The target is the Pre-C2HC domain-containing protein from Acanthoscelides obtectus.

Target sequence: MPHHTFPLPSERNIHAVIRGVHATLSEIEIKEELQQRGYSPLHIIRLKRGGGVPMPLVVVILPKIEKSQQLFNEHELLGLAIRVEVQKNSRLIG

Starting minibinder: SVEIEIYKEGGRYYVRTNSDEELGEQIANLFNYIQDDPSIYSLFDSEEDFEEWMLEFARRVLGQ

A model of the two together, with the target as the first chain:
């Protein structure tokens, strides 16, 4: 046991990777839909490959609040079948 | 002005910044998560393309 104690680093945000978001959907359209469902996305950033070619994946950064955890239960967005994955946190677990 | 450095050491990406150091660490963890997932990472044409996307990402997130 260390002879001094510091609080563990706390996560401020969660990062989610959403698959299945067709390249024709803009980041603004995705943001507005998530907001309509009650989420508070801080950033929505599409993955792109060489030459700026959009991929059907986006990263969504959300505040670490209870509502944001519900994102991982979403399986549809704007008529598309999606899969939401949690980026592993850097936080130490017990 | 926000300074952002993304570098690779021992096969892992790190983010150094004069802005939000904790957010920089979270971003690096995301980059490594993507690198470790072949179903995502294989969609990039090259490591250079991935690095270009990472820099754009970091500028948007840390540059606010």
């Amino acid at each position: 046991m260390p002879h001094h104690t510091f609080p563990l680093p706390s996560e401020r945000n969660i990062h989610a990777v959403i698959r299945g978001v067709h390249a024709t959907l803009s980041e603004i359209e995705i943001k507005e839909e998530l907001q309509q469902r009650g989420y508070s996305p801080l950033h929505i950033i599409r993955l792109k490959r060489g030459g700026g070619v959009p991929m059907p994946l986006v990263v969504v950064i959300l505040p670490k609040i209870e509502k944001s955890q519900q994102l991982f239960n979403e399986h549809e967005l704007l008529g598309l079948a999606i899969r939401v994955e949690v980026q592993k946190n850097s936080r130490l677990i017990g | 002005s926000v300074e952002i450095e993304i570098y690779k050491e021992g096969g892992r990406y790190y983010v150094r910044t004069n802005s939000d150091e904790e957010l920089g660490e979270q971003i690096a963890n995301l980059f490594n998560y993507i690198q470790d997932d072949p179903s995502i990472y294989s969609l990039f044409d090259s490591e250079e393309d991935f690095e270009e996307w990472m820099l754009e990402f970091a500028r948007r997130v840390l540059g606010q």

Every structure and binding outcome here is a prediction from a modeled interface, not a measurement.

Would swapping the starting design for the S39E candidate improve our hit against the target?

No, it is a predicted setback, so the starting design remains the baseline. Ser39, in the binder's second helix, hydrogen-bonds to the target's Arg19, and glutamate turns that into a salt bridge. Pairing opposite charges looks attractive, and the contacts do not explain the decline.

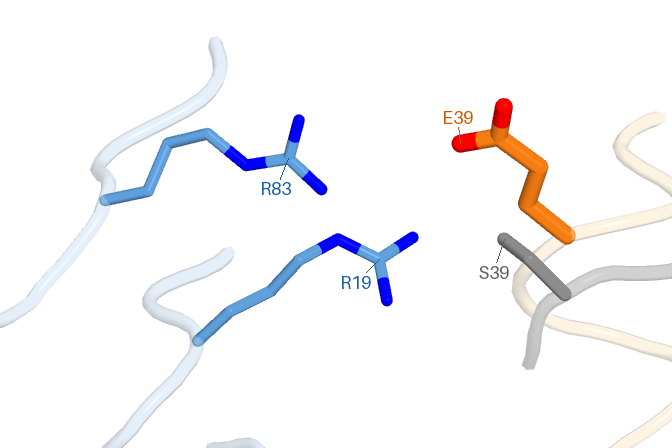
S39E beside target Arg19 and Arg83, with the old side chain in gray, the new one in orange and target residues in blue. Each close-up shows one of several predicted models, with close polar atoms joined by dashes; only those that persist from model to model count as bonds in the text.

Is the Q26A/Y33F candidate a poorer binder of the target than the baseline?

No, it is predicted to be a far better binder, and it becomes the baseline. Both mutations lie in the binder's first helix. Gln26 hydrogen-bonds to the backbone of target Asn13, whereas alanine only grazes target Pro9, His15 and Gln87. Phe33 gives up tyrosine's hydrogen bond to target Glu85 but still rests against Gln87. Those hydrogen bonds may not repay the cost of taking polar groups out of water, though neither mutation can be credited separately.

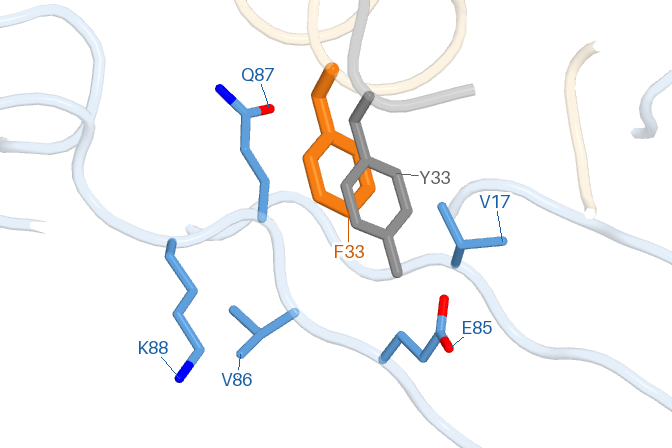
Y33F among target Val17, Glu85, Val86, Gln87 and Lys88.

With A26E, does the binder become less sticky toward the target?

Yes, far less sticky in the prediction. Glu26 reaches further than alanine, hydrogen-bonding to target Asn13 and the backbone of target Arg12. Elsewhere, binder Asp45 loses its salt bridge to target Arg49. That loss may contribute, but the local contacts alone do not explain the drop.

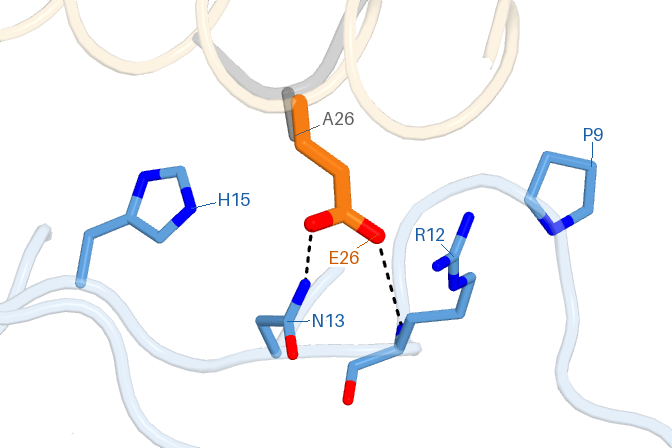
A26E with target Pro9, Arg12, Asn13 and His15.

Would trading the baseline for D37N/S39N/V61P improve our hit?

No, it is a large predicted setback, with no reliable placement on the target. In the baseline, binder Asp37 and Ser39 both engage target Arg19, while Val61 in the third helix lies against target His43 and Ile61. Proline could distort that helix, and the asparagines could loosen the hold on Arg19, but these effects cannot be separated.

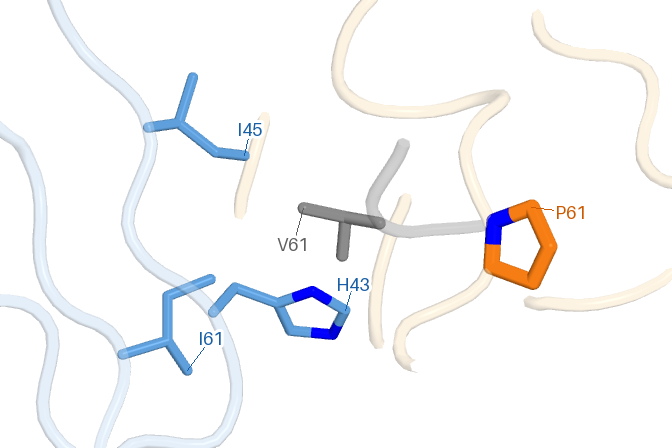
V61P laid onto the baseline pose, near target His43, Ile45 and Ile61.

Is E22Q/L43V/F57W a poorer binder than the baseline?

Yes, it is predicted to be far poorer, and how it would dock is uncertain. The mutations neutralize binder Glu22, which pairs with target Arg12, shorten Leu43, which meets target Met55, and enlarge Phe57, which covers target Ile45, Val59 and Ile61. Either lost charge or a disturbed hydrophobic fit could be responsible.

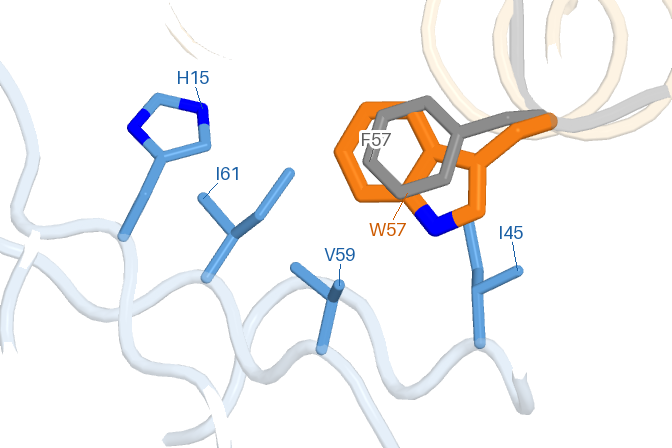
F57W superimposed on the baseline pose, with target His15, Ile45, Val59 and Ile61.

Does Y14F/A26E make the binder less sticky?

Yes, it is expected to be much less sticky. Position 14, on the binder's second strand, makes no lasting target contact as either tyrosine or phenylalanine. Glu26 replaces alanine's light touch with a hydrogen bond to target Asn13. The outcome resembles that of A26E alone, so Y14F offers no evident rescue.

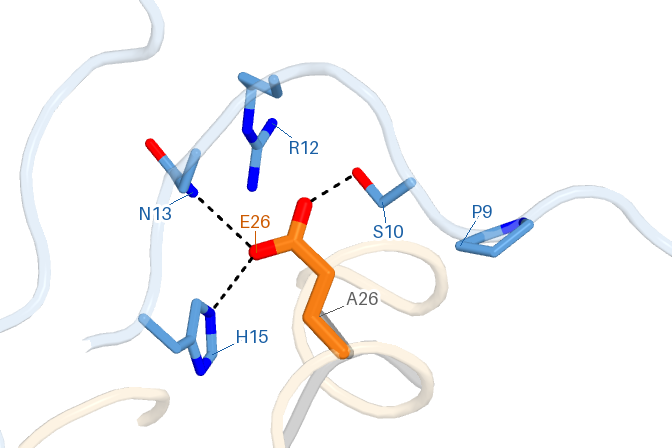
A26E near target Pro9, Ser10, Arg12, Asn13 and His15.

Would moving to E21Q/D37P give us a better hit?

No, the model predicts a large setback and finds no dependable bound arrangement. Glu21, in the binder's first helix, has no steady partner on the target, while Asp37, in the following loop, forms a salt bridge with target Arg19. Proline removes that charge and restricts the backbone, which may misalign the neighboring helices, although E21Q could also contribute.

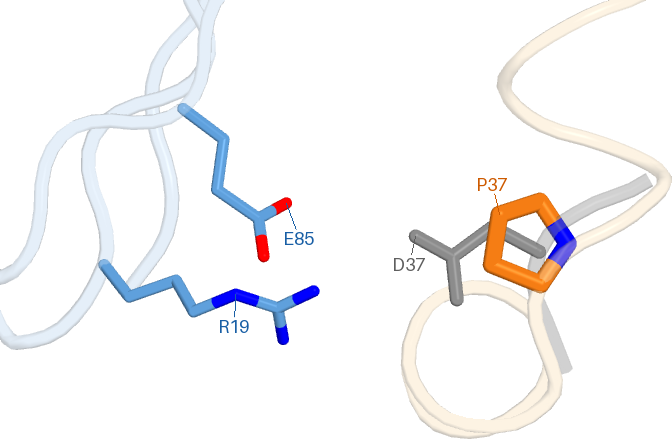
D37P laid onto the baseline pose, beside target Arg19 and Glu85.

Does the F33H/I40Y/Q64S candidate bind more poorly than the baseline?

Yes, far more poorly by prediction, with no trustworthy pose. In the baseline, binder Phe33 leans on target Gln87, Ile40 in the second helix sits against target Arg19 and Leu57, and the terminal Gln64 has no persistent contact. A more polar ring at 33 or a bulkier side chain at 40 could spoil the packing, but neither is tested alone.

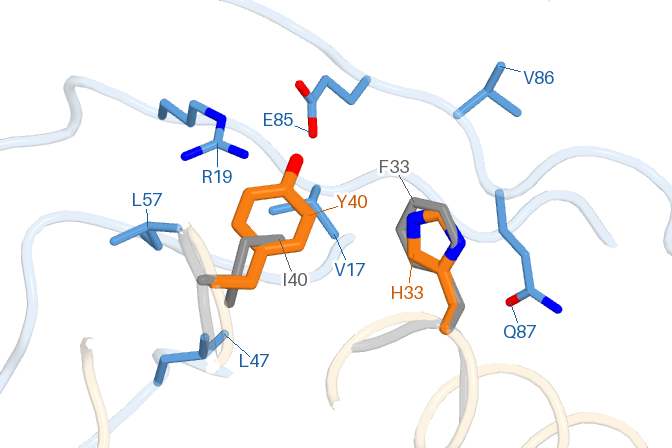
I40Y and F33H overlaid on the baseline pose, with target Val17, Arg19, Leu57, Glu85 and Gln87.

With L30S, does the binder lose stickiness toward the target?

Yes, it loses a great deal of predicted stickiness. Leu30, in the binder's first helix, nestles against target His15 and Val59. Serine instead hydrogen-bonds to target Gln87, and the binder adopts a different pose. This suggests that leucine's nonpolar bulk helps seat the helix in a way that a small polar group cannot.

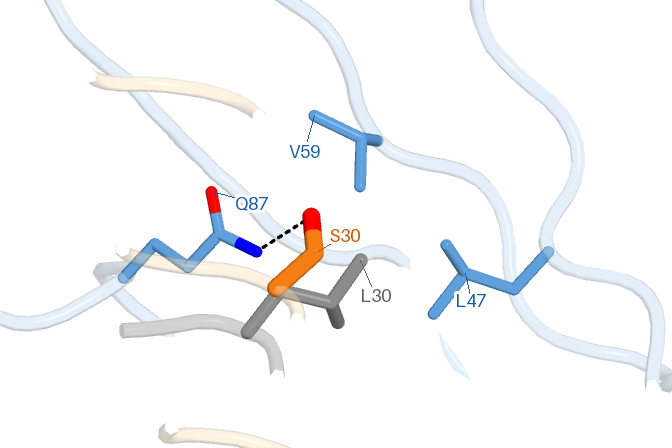
L30S with target Leu47, Val59 and Gln87, the old binder laid onto the new pose.

Would replacing the baseline with L43E improve our hit?

No, it is a large computed setback. Like leucine, Glu43 in the binder's second helix touches target Met55, and it adds a salt bridge and a backbone hydrogen bond with target Arg49. However, binder Asp45 loses its own bridge to that arginine. The new acid may simply take over an existing partner while putting charge where a hydrophobic side chain fits better.

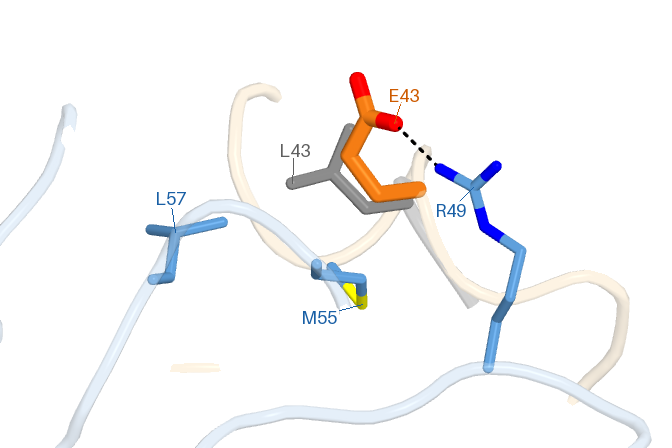
L43E beside target Arg49, Met55 and Leu57.

Is E25M/F44L/F57H a weaker binder than the baseline?

Yes, it is predicted to be far weaker, and its pose shifts. Binder position 25 goes from brushing target Pro9 to lying against Ser10, Asn89 and Ser90. Binder loop residue 44 leaves target Leu47 and Met55 for Arg49, and residue 57 leaves target Ile45, Val59 and Ile61 for Leu47 and Lys48. Contacts appear with target Asn13 and His43, but binder Asp20 and Phe33 lose target Arg12 and Gln87, respectively. Removing both phenylalanines from hydrophobic surfaces plausibly drives the shift, though no mutation is isolated.

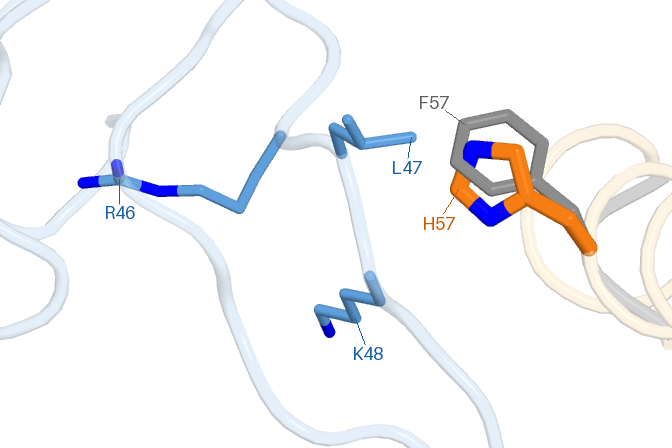
F57H with target Arg46, Leu47 and Lys48, the old binder laid onto the new pose.

Does the binder become less sticky with L30I/L43R?

Yes, the prediction is far less sticky, without a settled docking position. Isoleucine changes the shape of binder residue 30 against target His15 and Val59. Arginine replaces the leucine on target Met55 with a positive charge that target Arg49 might repel. Either mutation could account for the result.

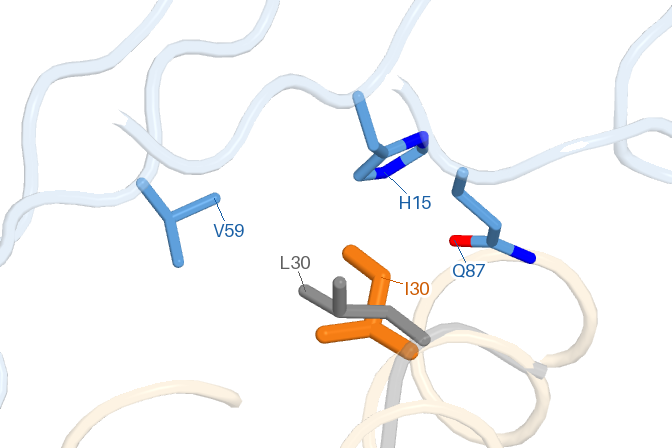
L30I placed on the baseline pose, near target His15, Val59 and Gln87.

Would adopting E22Q alone improve our hit?

No, it is a large predicted setback, and no convincing complex emerges. Glutamine is about the size of glutamate but cannot form the salt bridge from the binder's first helix to target Arg12. The negative charge therefore appears important, and its loss could be enough to explain the earlier E22Q/L43V/F57W result.

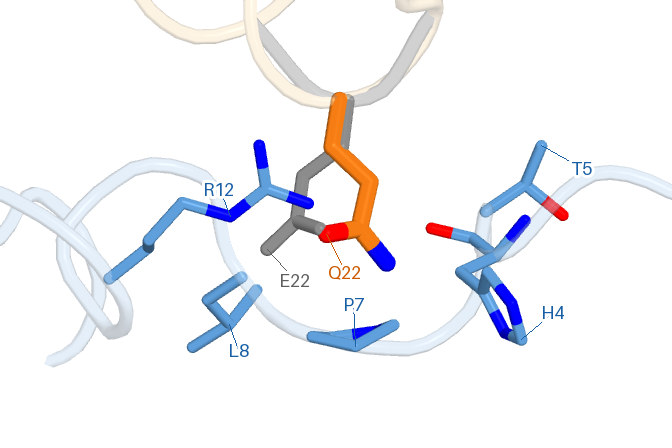
E22Q laid onto the baseline pose, with target His4, Thr5, Pro7, Leu8 and Arg12.

Is the N29Y/D37K/D49S candidate a poorer binder than the baseline?

Yes, it is modeled as far poorer, and its placement is unresolved. In the baseline, binder Asn29 skims target Gln87, Asp37 pairs with target Arg19, and Asp49 in the third helix rests on target Gly50. Lysine at 37 might repel Arg19, but added bulk at 29 and lost charge at 49 are also possible causes.

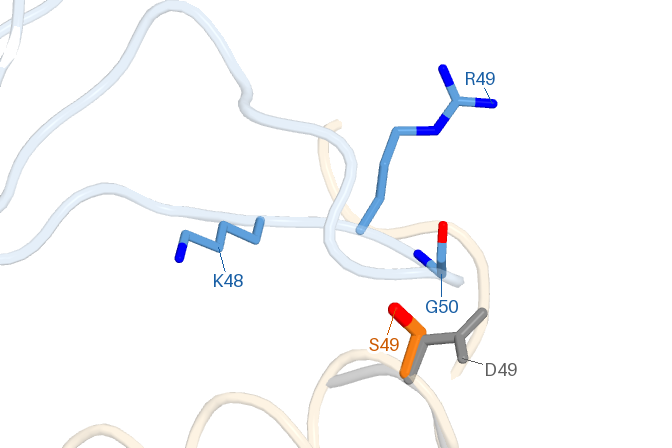
D49S overlaid on the baseline pose, beside target Lys48, Arg49 and Gly50.

With E22A/D49S, is the binder less sticky toward the target?

Yes, it is predicted to be much less sticky, and it docks differently. Binder Ala22 has no bridge to target Arg12 and only brushes target Arg49, while binder Ser49 loses the contact with target Gly50. This fits a need for an acid at 22, although D49S may share the blame.

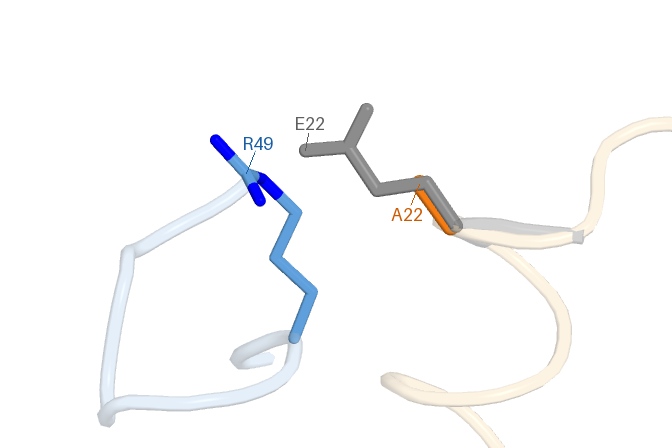
E22A near target Arg49, the old binder laid onto the new pose.

Would swapping the baseline for Y14F/A26E/D37N improve our hit?

Yes, it is a predicted improvement, and all three mutations join Y33F in the new baseline. Binder Phe14 still has no steady target contact. Unlike alanine, Glu26 fits closely against target Ser10 and Asn13, forms a salt bridge with Arg12, and hydrogen-bonds to Asn13, His15 and the Arg12 backbone. Binder Asn37 only grazes target Arg19 and Glu85, giving up aspartate's attraction to the first and its repulsion from the second. Binder Ile40 also gains packing against target Val17.

Since Y14F/A26E fares much worse, D37N makes the difference in this background. Perhaps removing one acid near target Glu85 lets the binder benefit from another at 26. That does not show that D37N would help alone.

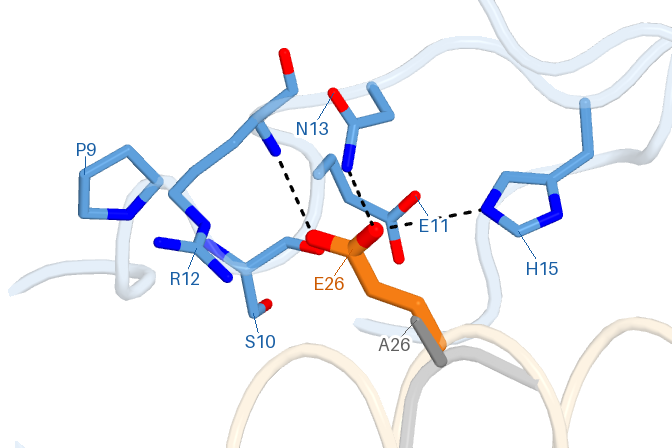
A26E among target Pro9, Ser10, Glu11, Arg12, Asn13 and His15.

Is the F57Y candidate a poorer binder than this baseline?

No, it is predicted to be a better binder, and the mutation is kept. Tyrosine in the binder's third helix preserves the ring's contact with target Ile45, Val59 and Ile61 while adding a hydrogen bond to target His15. It probably suits a hydrophobic patch with a polar partner at its edge. Binder Glu26 also draws closer to target Asn13 and His15, and binder Asn29 hydrogen-bonds to target Glu11, although binder Phe44 loses contact with target Met55.

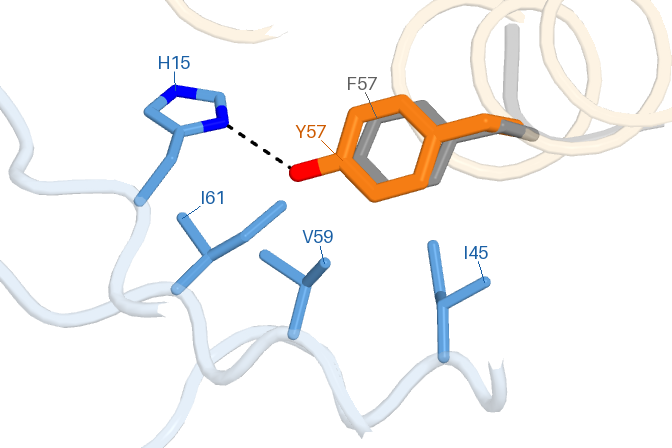
F57Y with target His15, Ile45, Val59 and Ile61.

The best design overall carries Y14F/Q26E/Y33F/D37N/F57Y relative to the start and is predicted to bind far better, with a confidently modeled interface.

Final sequence: SVEIEIYKEGGRYFVRTNSDEELGEEIANLFNFIQDNPSIYSLFDSEEDFEEWMLEYARRVLGQ

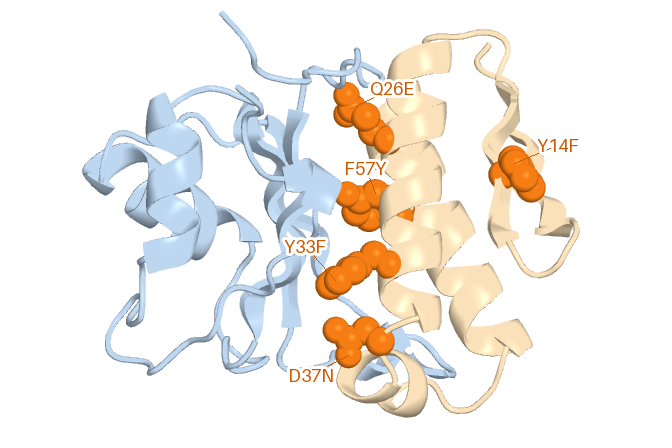
The whole final complex, with the target in pale blue, the binder in pale orange and side chains that differ from the start as orange spheres.

What does this target want from a binder?

The predictions favor a hydrophobic center laid across the target's strands. Binder Leu30 covers target His15 and Val59, Ile40 and Leu43 cover target Val17, Met55 and Leu57, and Phe44 and Trp53 meet target Leu47. Binder Tyr57 and Val61 extend that surface to target Ile61, with tyrosine preferred over phenylalanine at 57. At binder position 33, phenylalanine lies along target Glu85 to Gln87.

Around that center, they favor well-placed charges. Binder Asp20 and Glu22 face target Arg12, Asp45 faces target Arg49, Glu56 faces target Lys48, and Arg60 faces target Glu27. Of these, only Glu22 is tested by a single mutation. Glutamate at binder position 26 is favored only in the designs that also have a neutral Asn37.

The predictions argue against neutralizing binder Glu22, putting serine at 30, or putting glutamate at 39 or 43. Prolines at 37 and 61 also look risky, though they appear only in combinations. An extra hydrogen bond or salt bridge does not guarantee better predicted binding, so judge each by the packing it preserves and the charges around it.